Student: The target is aspartate 1-decarboxylase: MLRTMLKSKIHRATVTCADLHYVGSVTIDADLMDAADLLEGEQVTIVDIDNGARLVTYAITGERGSGVIGINGAAAHLVHPGDLVILIAYATMDDARARTYQPRIVFVDAYNKPIDMGHDPAFVPENAGELLDPRLGVG

The starting binder is a nanobody: QVQLQESGGGLVQAGGSLRLSCAASGSNLGNQLMGWYRQAPGKQREFVAISVGRRIEYAGSVKGRFTISRDNAKNTVYLQMNSLEPEDTAVYYCNVEYGYKLYWGQGTQVTVSA

The two are predicted to dock like this:
């Protein structure tokens, strides 16, 4: 049995630019690609925190250290500069691997530089804004 | 392609104010990321402020004292610096992201005397 599992995500990154003139894709700072184990051409799901849009595209490597998160093509109608996004990659693996697999979770500062990396999909670092760990529950 | 020119630097006494300007030419910058960085002698270039879309962020050391703003009609970004301290002495650079590339200005010197 195969399971599609969270492989990695970049949490609450800031969209830095958007352009309708480029081929549909998302351009991602190479430092973030490395941190999130993303390859050029890999499928990426984008969730826009500011408006709720969700779309699927592929990654293109951007200038290392630039902080770039560039929304290319028609997606620029939905995801705008200044929006906060979650960039999500999934992987399909067999059931045995899925039971021990640990995803890569990347948190970034306001300039899209990695500030924390974890393997717990529900973990919320101290400076992650208003996010809540769903396992803490209510009282 | 995109050329940036900073101005408005100079010598000011501690507690004083300066307003930096960064005029862009060669492209309409719109809502793209524009920012200010600074570099003191012997230090790495450090972040000061960014503006992208409706989002504005500041370095902790300048929050409450500095204000970034933009005038899209003039294709210009500003940095209003109040309550200046000697530790703010640096060359200030503006930058923009356009397309896939980060462009930098040539810098303007700000010197804050005790």
């Amino acid at each position: 049995m195969l399971r599609t599992m969270l492989k990695s995500k970049i949490h609450r990154a800031t969209v830095t630019c958007a352009d309708l003139h480029y081929v549909g894709s998302v351009t991602i700072d190479a430092d973030l690609m490395d941190a999130a184990d993303l390859l050029e051409g890999e499928q990426v799901t984008i969730v826009d925190i500011d408006n709720g849009a969700r779309l699927v595209t592929y990654a293109i490597t951007g200038e290392r250290g630039s902080g770039v998160i560039g929304i290319n093509g028609a997606a620029a109608h939905l995801v705008h500069p200044g929006d906060l996004v979650i960039l999500i990659a999934y992987a399909t693996m067999d059931d045995a691997r899925a039971r021990t697999y640990q995803p890569r979770i990347v948190f970034v500062d306001a300039y899209n530089k990695p500030i924390d990396m974890g393997h717990d999909p529900a973990f919320v670092p101290e400076n992650a804004g208003e996010l809540l760990d769903p396992r803490l529950g209510v009282g | 392609q995109v050329q940036l020119q900073e101005s408005g630097g100079g010598l000011v006494q501690a507690g004083g104010s300066l307003r930096l300007s960064c005029a862009a030419s060669g492209s309409n910058l719109g809502n793209q990321l524009m920012g200010w960085y600074r570099q003191a002698p012997g230090k790495q270039r450090e972040f000061v402020a960014i503006s992208v879309g409706r989002r504005i962020e500041y370095a902790g050391s300048v929050k409450g004292r500095f204000t970034i703003s933009r005038d899209n009609a003039k294709n210009t970004v500003y940095l209003q610096m109040n309550s200046l301290e000697p530790e703010d002495t640096a060359v200030y650079y503006c930058n923009v992201e356009y397309g896939y590339k980060l462009y930098w200005g040539q810098g303007t010197q700000v010197t804050v005397s005790a």

Tutor: All structures and binding effects discussed here come from prediction, not measurement.

Student: Numbering sequentially along each chain, what does L102F do in the binder's CDR3?

Tutor: L102 makes a backbone hydrogen bond to target E63. The variant is predicted to bind worse, with no reliable pose. Phenylalanine has the same backbone, so its ring may be the problem. The starting design remains our template for further substitutions.

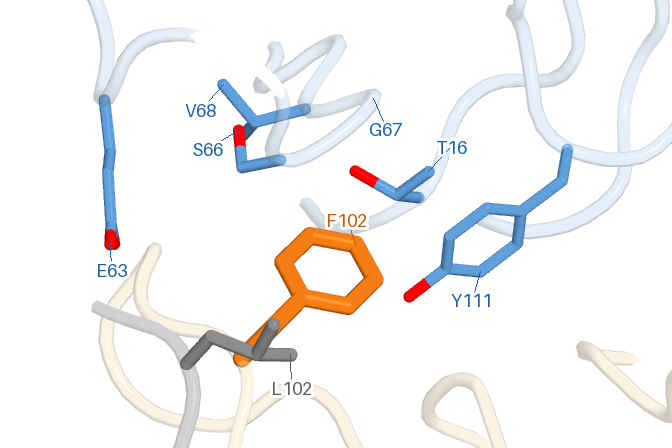
L102F near target E63 and S66, with the old side chain gray, the new one orange and target residues blue. Here and below, any dashes link polar atoms that lie close in one sampled model; the text follows the consensus of the predictions, so the two can differ.

Student: What about V52M, E57K and Y58H in CDR2?

Tutor: V52 packs against target T16, P81 and G82, E57 against A110, and Y58 has no stable contact. This variant is far inferior by the score and has no dependable pose. A longer side chain at 52 or the charge reversal at 57 could be responsible.

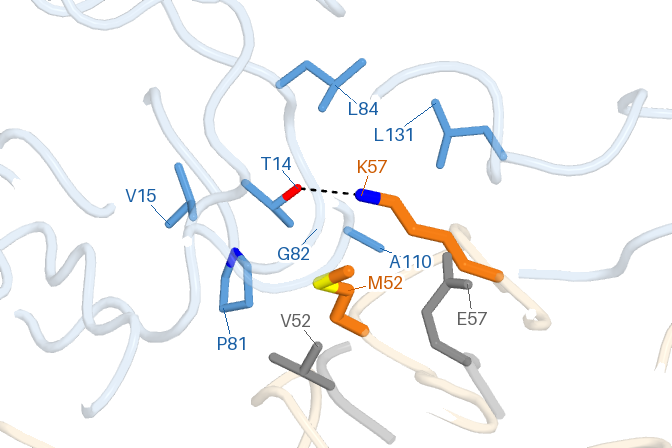
V52M and E57K near target P81, G82 and A110.

Student: And L33V in CDR1?

Tutor: L33 rests on target T16, and their backbones share a hydrogen bond. Predicted binding is worse, and the pose becomes uncertain. Valine's shorter, branched side chain may fit poorly there.

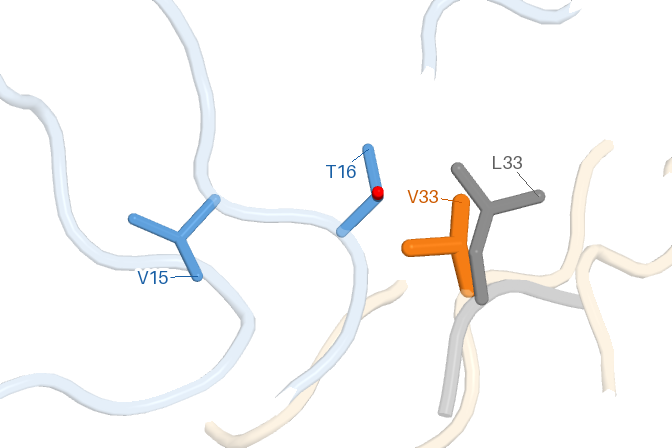
L33V beside target V15 and T16.

Student: How does A59Y in CDR2 fare?

Tutor: A59 has no lasting target contact. The score is essentially unchanged, so the template stays. Tyrosine finds no partner either, although binder F47 gains contact with target A110.

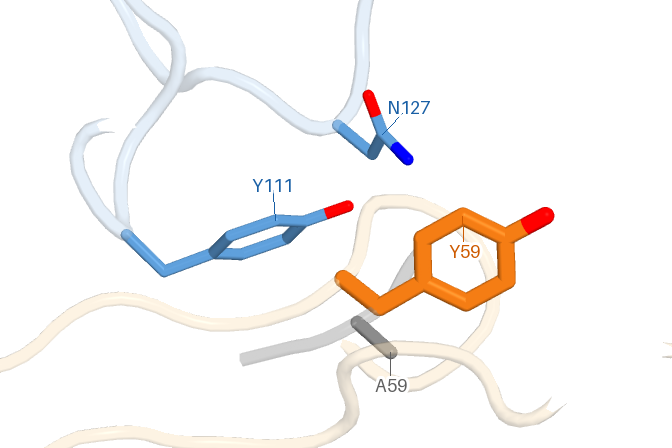
A59Y with target Y111 and N127.

Student: Suppose CDR2 takes I50Y, V52L and R54Y.

Tutor: I50 lies against target Y111, V52 against T16, P81 and G82, and R54 grazes D83. The combination is predicted to bind far worse, with no trustworthy pose. Larger residues at 50 and 52 may crowd the interface, but neither is tested alone here.

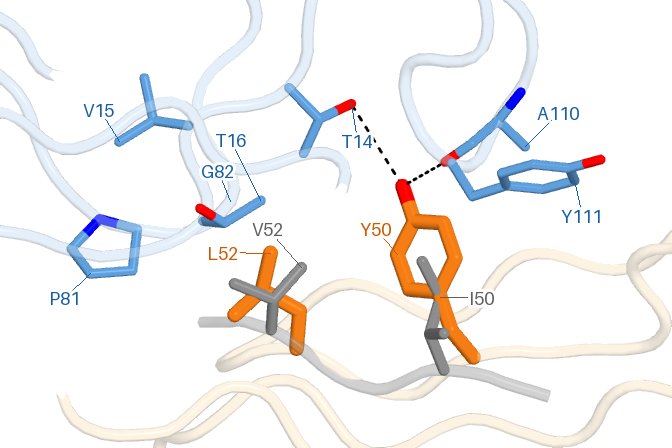
V52L and I50Y near target T16, P81 and Y111.

Student: What happens with V52Y and G53V?

Tutor: Beside V52's contacts with target T16, P81 and G82, binder G53 just brushes P81. By the score, the pair is far inferior. No clear pose emerges, perhaps because both add bulk where the loop approaches the target closely.

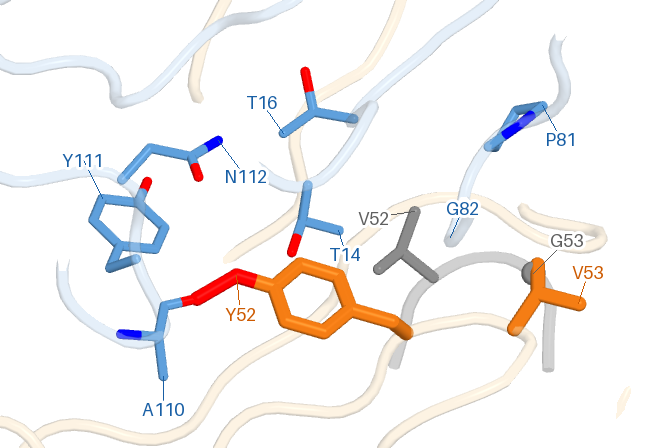
V52Y and G53V near target T16, P81 and G82.

Student: In CDR3, what do Y98H and Y100M do?

Tutor: Y98 has no steady partner, while Y100 packs against target Y22 and N72 and hydrogen-bonds to N72. The variant is predicted to bind better and becomes the template. M100 lacks that bond but reaches target C17, A18, Y22, T27, G70 and N72. Flexible methionine may settle more fully into this patch, though H98, without steady contacts, could contribute indirectly.

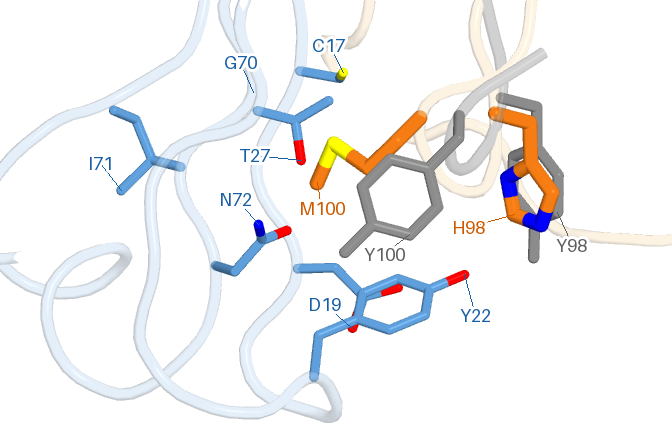
Y100M and Y98H near target C17, Y22 and N72.

Student: Then E97M, G99D and M100Y?

Tutor: E97 hydrogen-bonds to target T16 and touches V68, G99 skims Y22, and M100 occupies the patch just described. This variant is superior by the score, so all three carry forward. M97 packs against target T16, C17, S66 and V68, and D99 hydrogen-bonds to Y22. The restored Y100 regains its N72 bond and now also contacts C17, T27, V68 and G70. Wider packing plus these hydrogen bonds plausibly explains the shared gain.

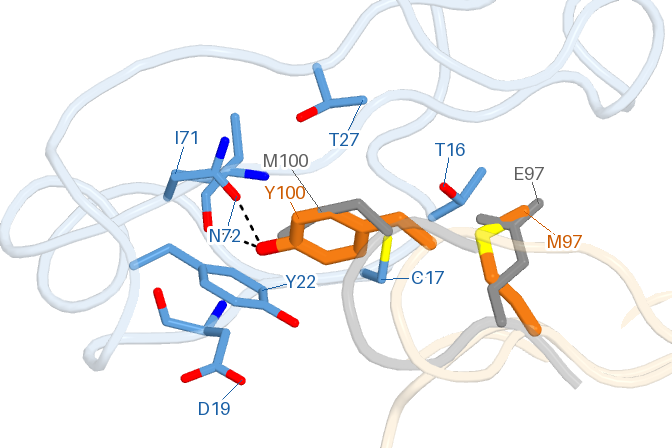
M100Y and E97M near target T16, C17, Y22 and N72.

Student: What of Q32G in CDR1 with L102I?

Tutor: Q32 touches target C17, while L102 bonds to E63 and now rests on S66. Predicted binding is about the same, and the template stays. I102 keeps both contacts and binder Y100 adds target D19, but G32 loses C17. The binder's N31 contact with P81 and L33 backbone bond to T16 also disappear, so these seem dispensable here, or are compensated.

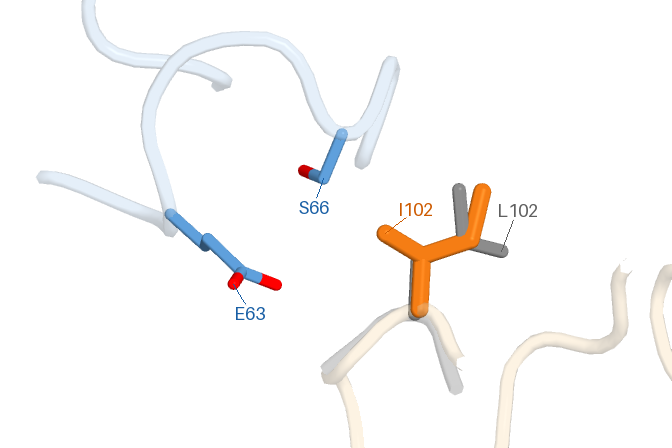
L102I beside target E63 and S66.

Student: And L29F in CDR1?

Tutor: L29 makes no consistent target contact. The variant scores about level with the template and is not kept. Phenylalanine makes none either, which probably explains it.

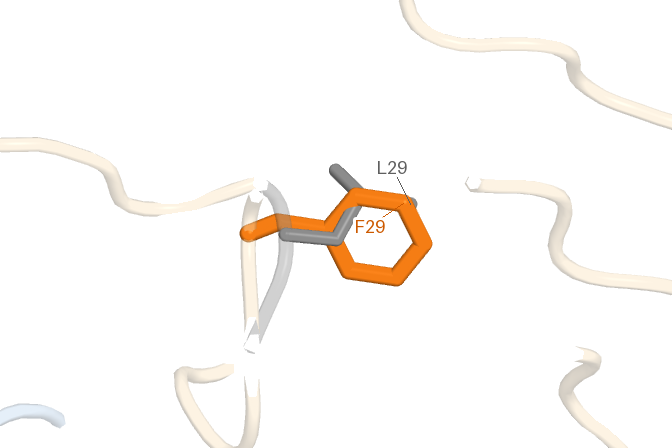
L29F, with no target residue close enough to draw.

Student: What does V52T do alone?

Tutor: V52 still sits against target T16, P81 and G82. Threonine is predicted to bind far worse. Of those contacts it retains only G82. Binder N31 loses P81, L33 its backbone bond and R55 its packing on G82, despite a new salt bridge from R54 to target D83. Threonine is valine's size but swaps a methyl for a hydroxyl, suggesting this spot needs a nonpolar group.

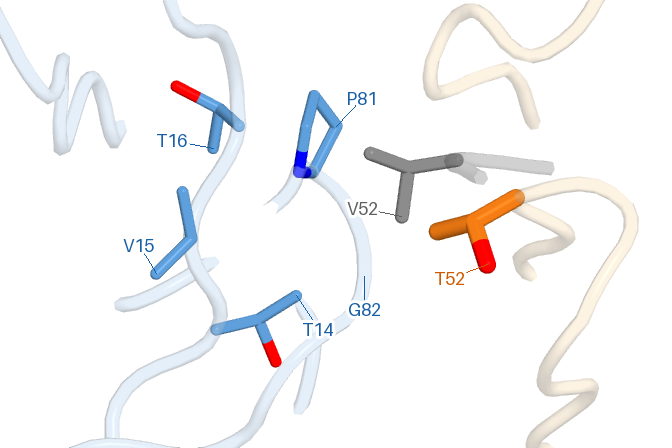
V52T near target T16, P81 and G82.

Student: And V52G with Y100H?

Tutor: V52 holds that same spot, and Y100 spans the target patch around Y22 and N72. The result is far inferior by the score, without a credible pose. Glycine removes the nonpolar side chain and histidine is shorter than tyrosine, so either could undo the packing.

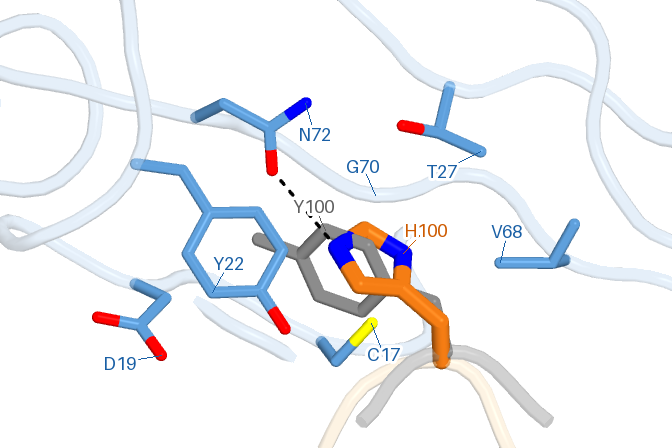
Y100H near target C17, Y22 and N72.

Student: How about Q32S and G35I in CDR1, with R55K in CDR2?

Tutor: Q32 contacts target C17, and G35 barely reaches Y111. R55 forms a salt bridge with target D50, hydrogen-bonds to G82's backbone and packs against G82 and L84. Together they are predicted to bind worse. S32 only grazes T16 and C17, and I35 meets Y111 while binder I50 loses it. K55 trades arginine's network for a hydrogen bond to T14. Lysine's smaller charged group may bridge less well, though the cause is not isolated.

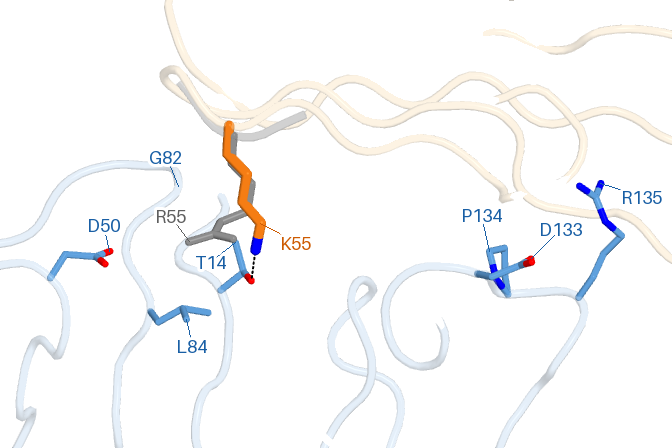
R55K near target T14, D50, G82 and L84.

Student: What about L102E?

Tutor: L102 has its backbone bond to target E63 and its contact with S66. Glutamate is inferior by the score. Both interactions survive, but binder M97 loses C17, N31 loses P81 and L33 loses its backbone bond. A negative charge near E63 may shift the binder.

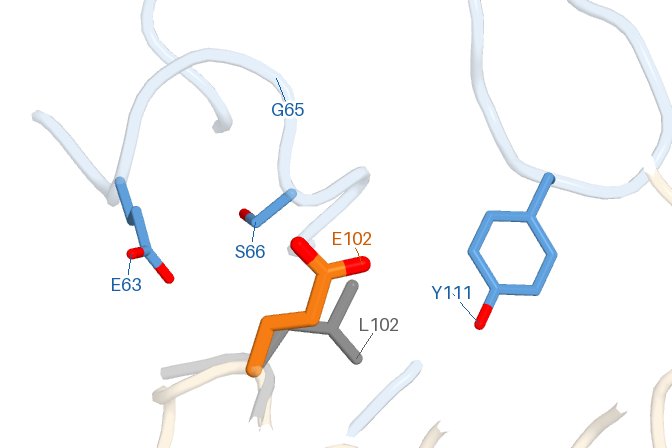
L102E near target E63 and S66.

Student: And L102M?

Tutor: Starting from the same E63 and S66 contacts, predicted binding hardly changes, so leucine stays. M102 keeps both and adds target Y111, while binder Y100 adds D19. Another flexible nonpolar residue seems acceptable, but extra contacts do not guarantee a gain.

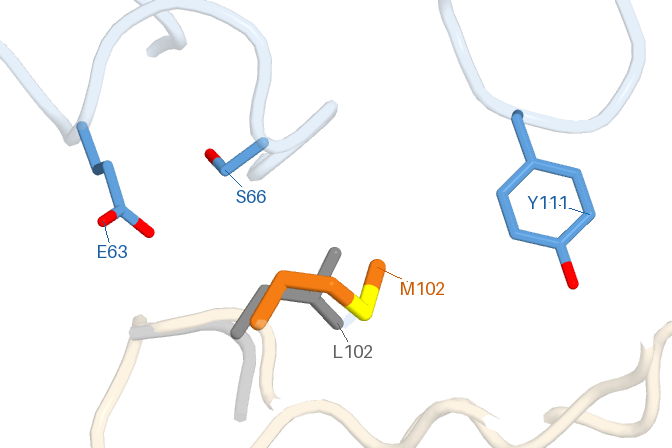
L102M near target E63, S66 and Y111.

Student: What does I50L do in CDR2?

Tutor: I50 packs against target Y111. Leucine is predicted to bind better and joins the template. It touches both A110 and Y111, so moving the branch one carbon outward probably fits this nonpolar surface more closely.

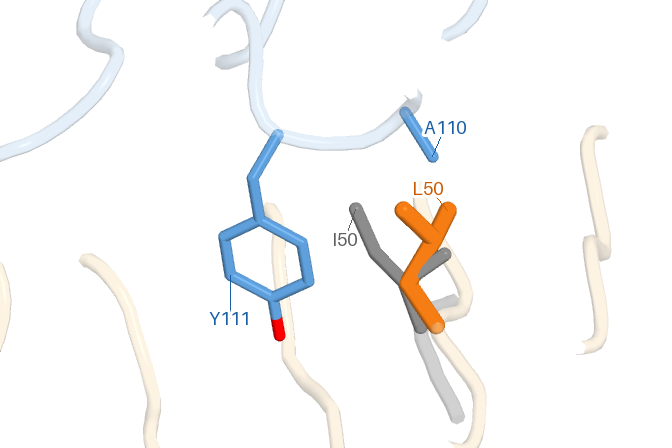
I50L beside target A110 and Y111.

Student: How do L33I and E57S fare?

Tutor: L33 bonds to target T16 and now packs on both T16 and Y111, while E57 only brushes A110. The score marks this variant as inferior. I33 keeps T16 but loses Y111, and S57 lightly touches A110 and R135. Like valine, isoleucine branches near the backbone, which may suit position 33 poorly, though E57S could contribute.

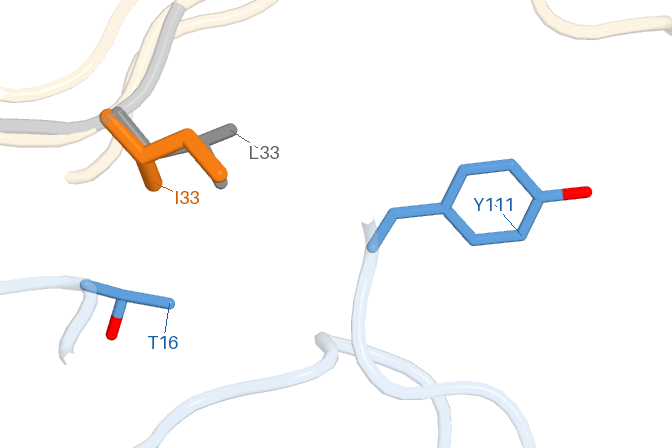
L33I beside target T16 and Y111.

Student: And L33F, Y100F and L102V?

Tutor: L33 contacts target T16 and Y111, Y100 hydrogen-bonds to N72 within its patch, and L102 engages E63 and S66. Binding is predicted to be far worse. F33 keeps its contacts, but F100, lacking the hydroxyl, loses the N72 bond despite broad packing, and V102 loses the E63 bond. Binder D99 also comes near the like-charged target D19. These polar changes may outweigh the packing, but no single substitution can be blamed.

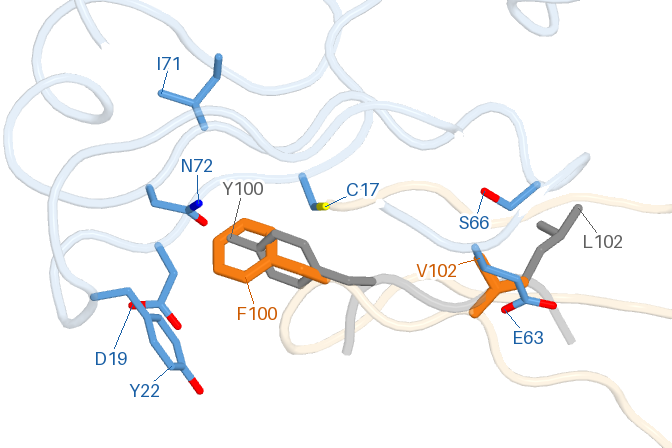
Y100F and L102V near target Y22, E63 and N72.

Student: Which design is best overall?

Tutor: The template carrying I50L, E97M, Y98H and G99D is predicted to bind far better than the start, with a confidently modelled interface: QVQLQESGGGLVQAGGSLRLSCAASGSNLGNQLMGWYRQAPGKQREFVALSVGRRIEYAGSVKGRFTISRDNAKNTVYLQMNSLEPEDTAVYYCNVMHDYKLYWGQGTQVTVSA

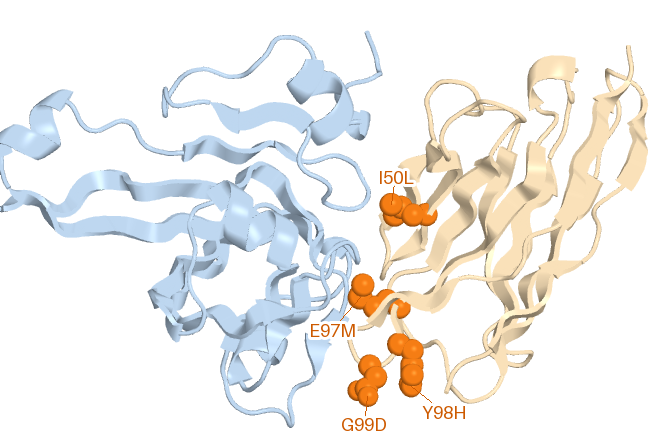
The final complex, with target pale blue, binder pale orange and side chains that differ from the start as orange spheres.

Student: So what does this target want from a binder?

Tutor: The predictions favor nonpolar packing supported by well-placed polar bonds. They favor valine at binder position 52 against target T16, P81 and G82, leucine at 33 against T16 and Y111, and leucine at 50 against A110 and Y111. In CDR3, M97, D99 and Y100 work as a set, covering the surface around target C17 and V68 and hydrogen-bonding to Y22 and N72, although methionine also serves at 100. R55 links target D50 and G82, and position 102 suits leucine, methionine or probably isoleucine.

They argue against a polar residue at 52, and probably any size change there, though those come only in combinations. They also disfavor branching near the backbone at 33, and phenylalanine or glutamate at 102. Aromatic substitutions at 29 and 59, which make no steady target contact, offer no clear predicted benefit.